Q: The target is a bacterial STAS domain-containing protein: MNLKTKIMALRITEQNGIFFLEGAINVSTTLNFQNHLESILNQKKGLTIDVENVTEIDPSGMQVLRELYSKAQSKKRPFFVVGTGCKEIYDDFLHTCAA

The starting design is a 94-residue minibinder: SNPPLSDIELDDLIGKVFFKYLEELVEKYGLGNLIRIYKKDEKTREVVMHAKTDSFEGEYSLEISKDESPEEIEEEIKELVEEVREDIEEAENN

Co-folded model of the target and the binder:
């Protein structure tokens, strides 16, 4: 056990074009997360994220998710959210991004 | 008979088929869309799509089972997207 907070890591893996997020999406992890997934959107594909194993999303993490969704819409690409808890992210997007 | 799709294969198929049939609506009507896929049980997905244009907004749902063939799944999604198209075109005419 280290002297500070337990790790707040985010792991991203891909299988069949689905990006599996595991861990925390927060201020400590957002830069790598955002850079990775934005590069996928540049390839003229939709983006599918699986949030089943996401343990935390703070306001900074949610803002990055909103930015990814907004970028997908501007590029006219679908954005899929899969897994337990997907509804909360979907509802957030509708409240903040669809307006 | 073919083995049923795995969880990953099913979700991949749903995404690819939606992308295939939504492309024209996105291009022609500027369709904004957001899709969530919820695992209701070991075999069943509930798929919910929010669809929006300048003149139209709606929400659509579909249940998809692992017991369906890929061809049946594709046809169900195609039919849902055709319903979206019809609703958009009706809104454009009003």

How does it sit on the target?

A: Every structure and outcome here comes from a computer prediction of the interface, with no laboratory measurement behind it. The binder's first strand pairs with a target strand, its I35 and I37 making backbone hydrogen bonds to target F79, V81 and G83. Binder L34 rests among target Y69, F79, Y90, F93 and L94, while the binder's first helix lies across target N16, F20, P78 and F80. The best design so far serves as the parent of the next.

Q: Binder I35 also leans on target F80. What does I35->W do?

A: The design ranks lower, and the binder can no longer be placed reliably. Tryptophan is probably too bulky for the space beside the paired strands, so I35 stays.

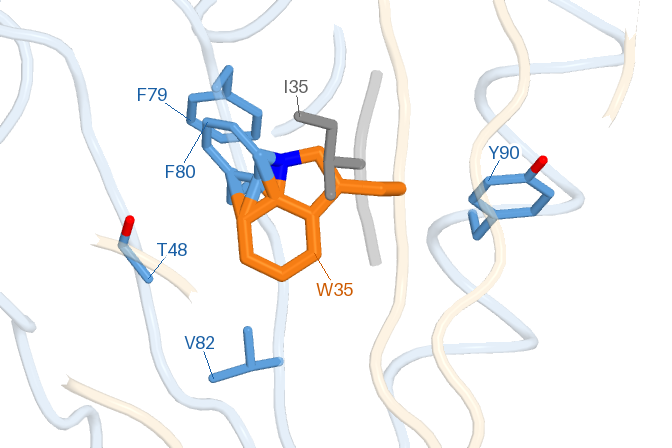
Binder I35->W near target F79, F80 and V82, with the old side chain gray, the new one orange and target residues blue. Throughout, dashed lines are the polar contacts of just the one model drawn; a bond that most other predictions lack is treated as absent in the text.

Q: What about G32->F/L34->N? In the first strand, G32 grazes target Q73, and L34 sits in the hydrophobic cluster around target Y90.

A: This pair underperforms in silico and is dropped. No dependable binding arrangement emerges. Burying a polar asparagine among hydrophobic residues is a plausible cost, though the added phenylalanine could contribute.

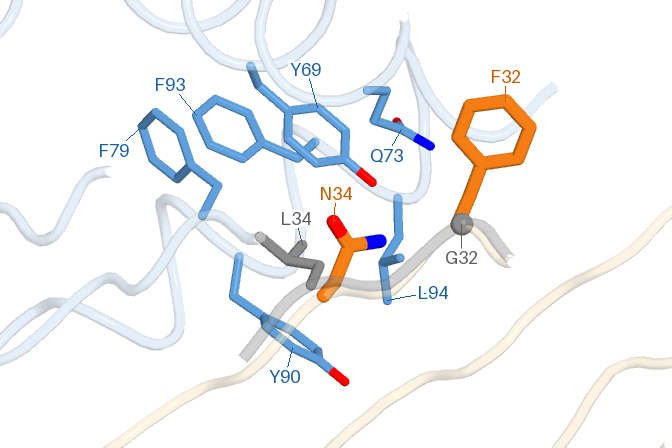
Binder G32->F/L34->N laid onto the parent's pose, with target Y69, Q73, F79, Y90, F93 and L94.

Q: G15, in the binder's first helix, only just reaches target F80. How does G15->V fare?

A: It ranks far higher and becomes the parent. Valine settles against target F80, binder F19 adds contacts with target G46 and F80, and binder Y38 meets target C86. The side chain likely fills a gap that glycine leaves over the aromatic ring.

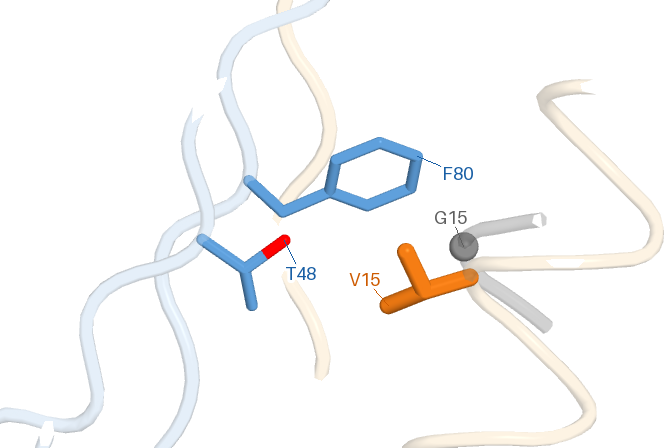
Binder G15->V beside target T48 and F80.

Q: And D11->N/N33->S? Binder D11, on the helix, lies near the like charge of target D50. Binder N33, on the strand, touches target P78 and makes a backbone hydrogen bond to target Q73.

A: The design outperforms the parent in silico, and both mutations carry forward. N11 only brushes target I18, D50 and V82, while S33 pairs its backbone with target F79. Binder L22 gains target P78, although binder Y38 and E46 lose contacts around target K87. Relief of charge repulsion and longer strand pairing could each explain the gain.

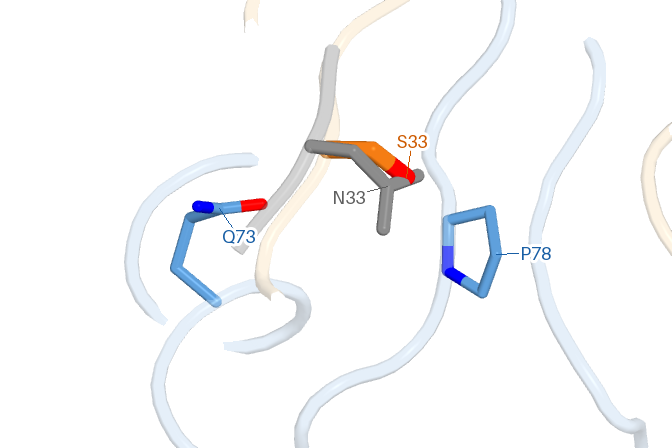
Binder N33->S beside target Q73 and P78.

Q: What happens with F19->R/D67->S? The binder's helical F19 touches target K45, G46, P78 and F80, while its loop residue D67 has no lasting contact.

A: The pair is predicted to be harmless, but with no gain the parent stays. Arginine keeps target G46 and F80 and hydrogen-bonds to target T48, S67 remains uninvolved, and binder L22 loses target P78. The new bond may offset the lost packing.

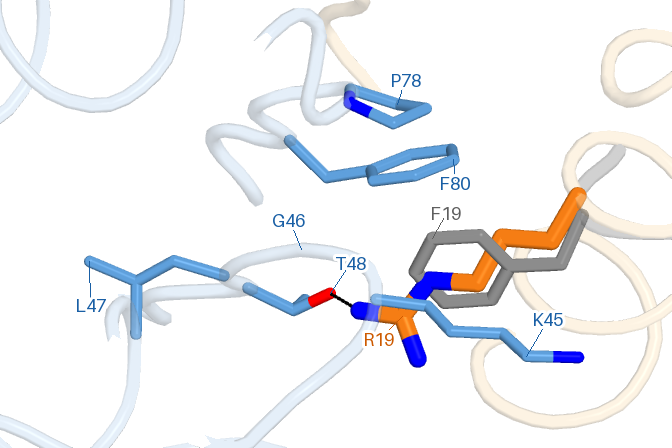
Binder F19->R among target K45, G46, T48, P78 and F80.

Q: Binder F18, on the helix, and I35, on the strand, both touch target F80. What comes of F18->W/I35->T?

A: It ranks about level and is not kept. Both new residues still meet target F80, and T35 preserves the backbone bonds, though binder F19 loses target G46. Threonine branches like isoleucine and tryptophan is aromatic like phenylalanine, which may explain the tolerance.

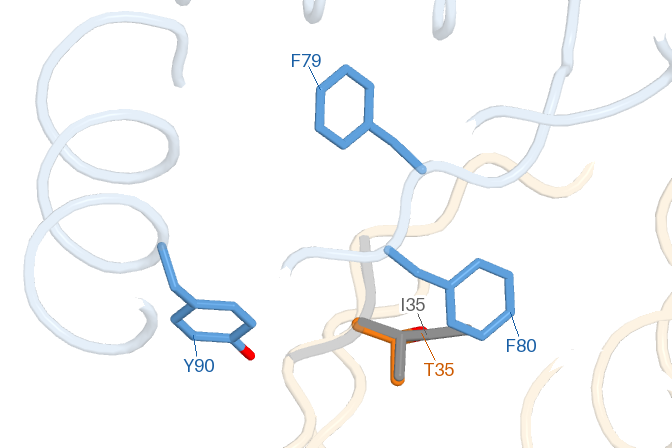
Binder I35->T with target F79, F80 and Y90.

Q: What does L34->F do, given that the leucine touches target Y69, F79, Y90, F93 and L94?

A: It is predicted to be very harmful, so leucine stays. Phenylalanine reaches the same residues plus target V81. Elsewhere, binder Y38 gains target K87 and binder I8 loses target F20. The ring may overfill a pocket suited to leucine, since touching more residues need not mean fitting better.

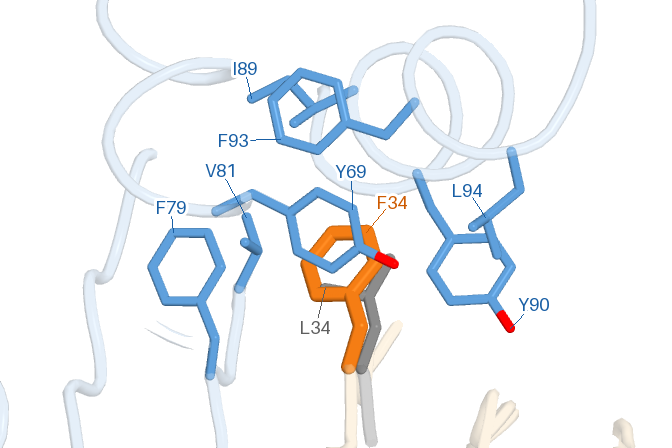
Binder L34->F among target Y69, F79, V81, Y90, F93 and L94.

Q: L31, in the binder loop before the first strand, only skims target K76. How does L31->I compare?

A: The design ranks far lower and is set aside. Isoleucine holds no stable target contact, and the binder shifts. Its H50 gains a hydrogen bond to target Y69, but its L22 leaves target P78 and its R36 leaves target C86 and K87. Leucine may help shape the turn that positions helix and strand together.

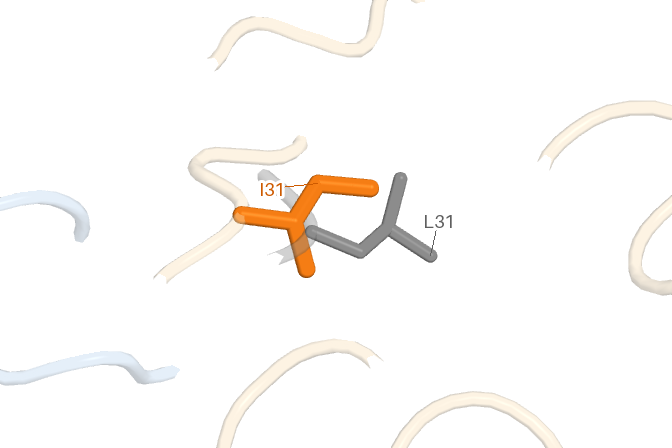
Binder L31->I, with no target residue close enough to be drawn.

Q: And F18->V/L31->P, changing a helix contact with target F80 along with that light touch on target K76?

A: This one underperforms badly in silico, leaving the parent in place. The prediction settles on no trustworthy pose. Proline could distort the loop and valine could leave target F80 less covered, but their effects cannot be separated.

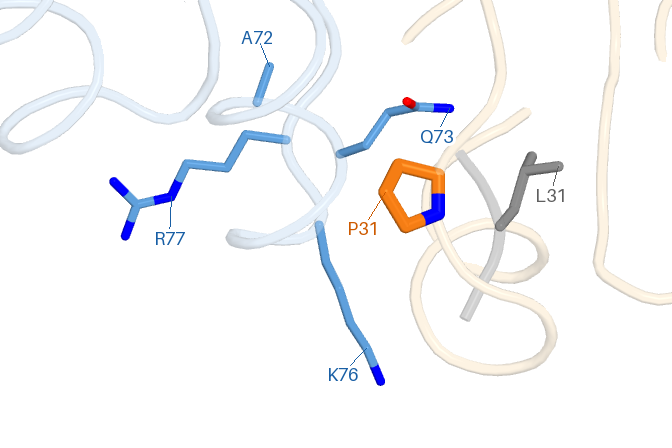
Binder L31->P near target A72, Q73, K76 and R77.

Q: Binder S33 pairs its backbone with target F79. What does S33->L change?

A: The ranking hardly moves, and serine stays. Leucine keeps the backbone bond and touches target P78, which binder L22 loses, while binder Y38 and E46 pick up target K87. These exchanges may roughly cancel.

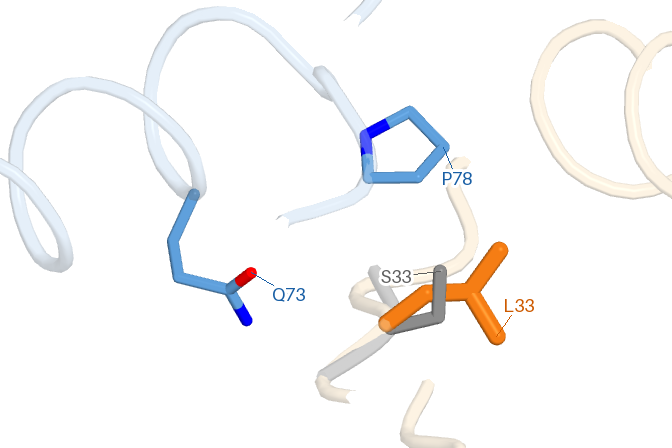
Binder S33->L beside target Q73 and P78.

Q: What about S33->Q, at that same link to target F79?

A: It ranks far below the parent and is dropped. Glutamine touches target P78, but the backbone bond disappears, as does binder L22's contact with that proline. Weaker strand pairing is a possible cause. Size alone is unlikely to be, because leucine is tolerated.

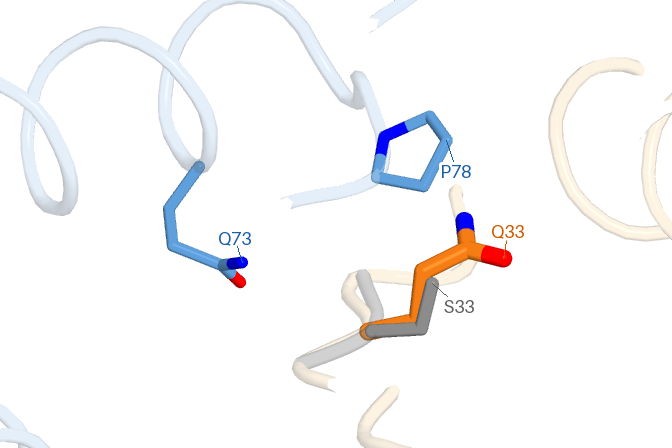
Binder S33->Q beside target Q73 and P78.

Q: How does I35->M/E59->Y do? Binder I35 pairs with the target strand and touches its F80, and E59, on the binder's third strand, hydrogen-bonds to target Y90.

A: The pair is predicted to be harmful, so neither is kept. Methionine retains the old contacts and adds target P78, but Y59 gives up the hydrogen bond and merely grazes target L94. Binder I37 also loses its backbone bond to target G83, and binder H50 its packing against target Y90. These losses probably outweigh some added packing, with either mutation possibly responsible.

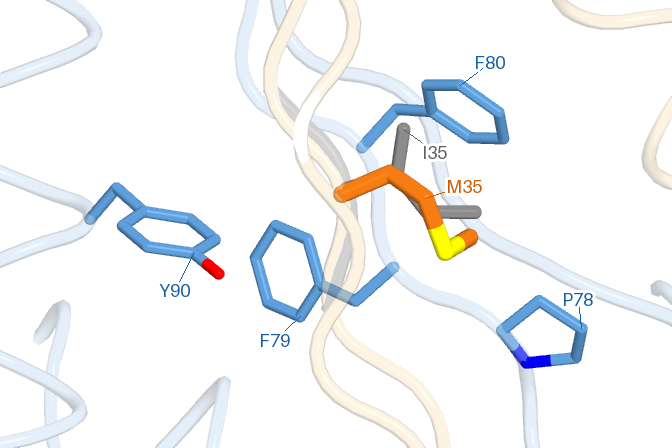
Binder I35->M with target P78, F79, F80 and Y90.

Q: The binder's loop G30 makes a backbone hydrogen bond to target K76, and its second-strand M49 lightly touches target Y90. What of G30->E/M49->F?

A: The result is about even, and the parent stands. E30 rests against target K76, while F49 still scarcely reaches target Y90. Binder S33 gains target P78, and binder H50 loses its backbone bond to target Y90. Neither new side chain seems to add much.

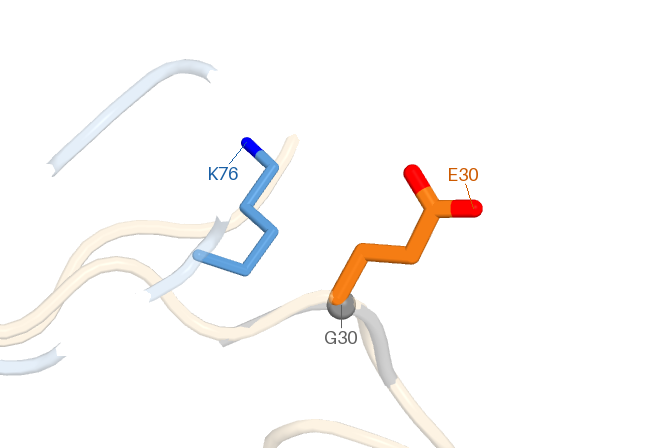
Binder G30->E beside target K76.

Q: What does G32->Q do, where the binder's glycine just brushes target Q73?

A: It is predicted to be neutral and is not carried forward. Glutamine lies against target Q73 and hydrogen-bonds to its backbone. An exposed bond like this may do little more than replace one with water.

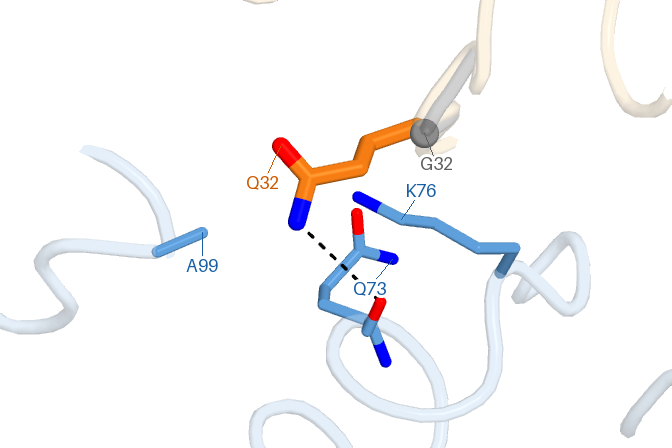
Binder G32->Q near target Q73, K76 and A99.

Q: And L22->I/S33->N? The binder's helical L22 touches target P78, and its S33 pairs with target F79.

A: The design ranks much lower, so the parent is unchanged. Both new residues touch target P78 and N33 keeps the pairing, while binder H50 loses its backbone bond to target Y90. The contacts hardly explain so large a drop. The glutamine result suggests that amides suit binder position 33 poorly, but I22 may also matter.

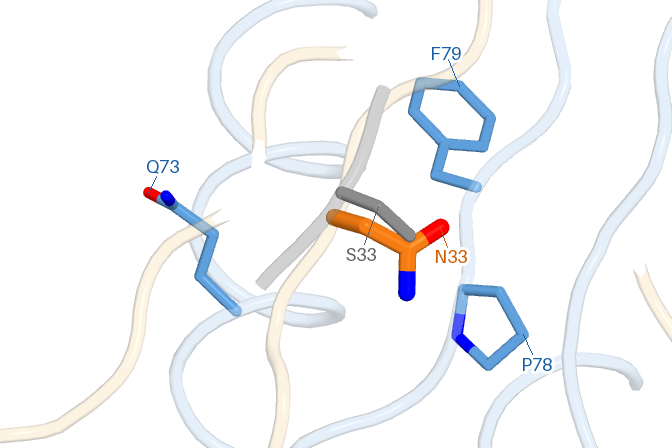
Binder S33->N with target Q73, P78 and F79.

Q: On the binder's helix, D12 touches target N16, and F19 touches target K45, G46, P78 and F80. How does D12->A/F19->E fare?

A: It ranks higher and becomes the parent. A12 only skims target N16 and I18, and E19 keeps just target F80. Binder V15 gains target T48, while binder Y38 loses target C86. Alanine may steady the helix, and glutamate may suit the positive charge of nearby target K45, but neither mutation can be credited alone.

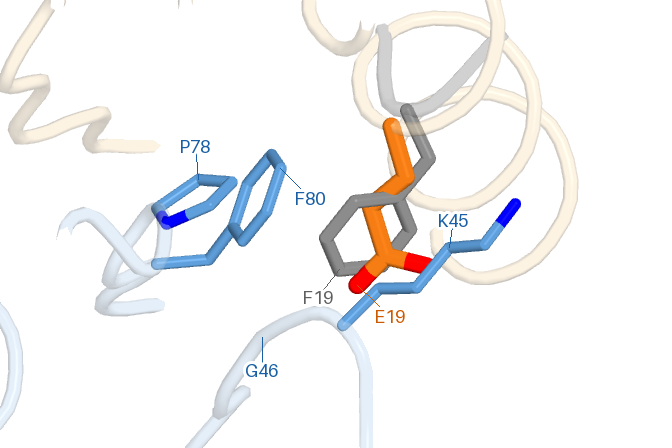
Binder F19->E among target K45, G46, P78 and F80.

Q: Which design comes out best overall?

A: The one carrying D11->N/D12->A/G15->V/F19->E/N33->S, which ranks far above the start and has a confidently predicted interface: SNPPLSDIELNALIVKVFEKYLEELVEKYGLGSLIRIYKKDEKTREVVMHAKTDSFEGEYSLEISKDESPEEIEEEIKELVEEVREDIEEAENN

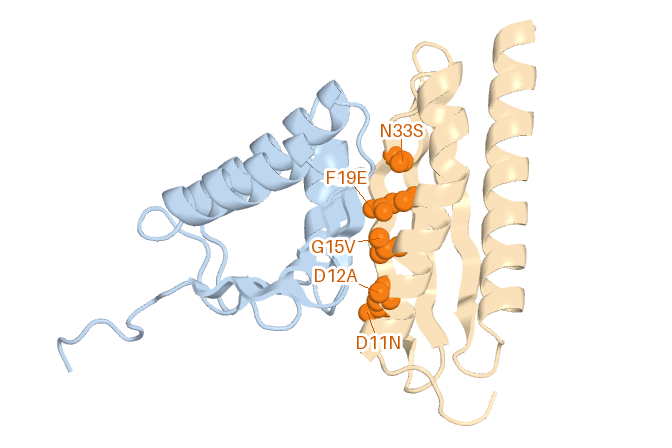
The whole final complex, with the target pale blue, the binder pale orange and side chains that differ from the start as orange spheres.

Q: What does this target want from a binder?

A: The predictions favor a strand whose positions 33, 35 and 37 pair with the backbone of target F79, V81 and G83. Serine or leucine suits binder position 33, leucine fits the hydrophobic pocket at 34, and a compact branched residue suits 35. Binder H50 and E59 hold target Y90 in the best design.

On the binder's helix, they favor covering target F80 with valine at 15, the clearest single gain, alongside an aromatic residue at 18. Position 19 need not be aromatic, and uncharged residues at 11 and 12 appear in higher-ranking pairs.

They disfavor phenylalanine at binder position 34, tryptophan at 35, glutamine at 33 and replacement of L31, even though that loop residue scarcely meets the target.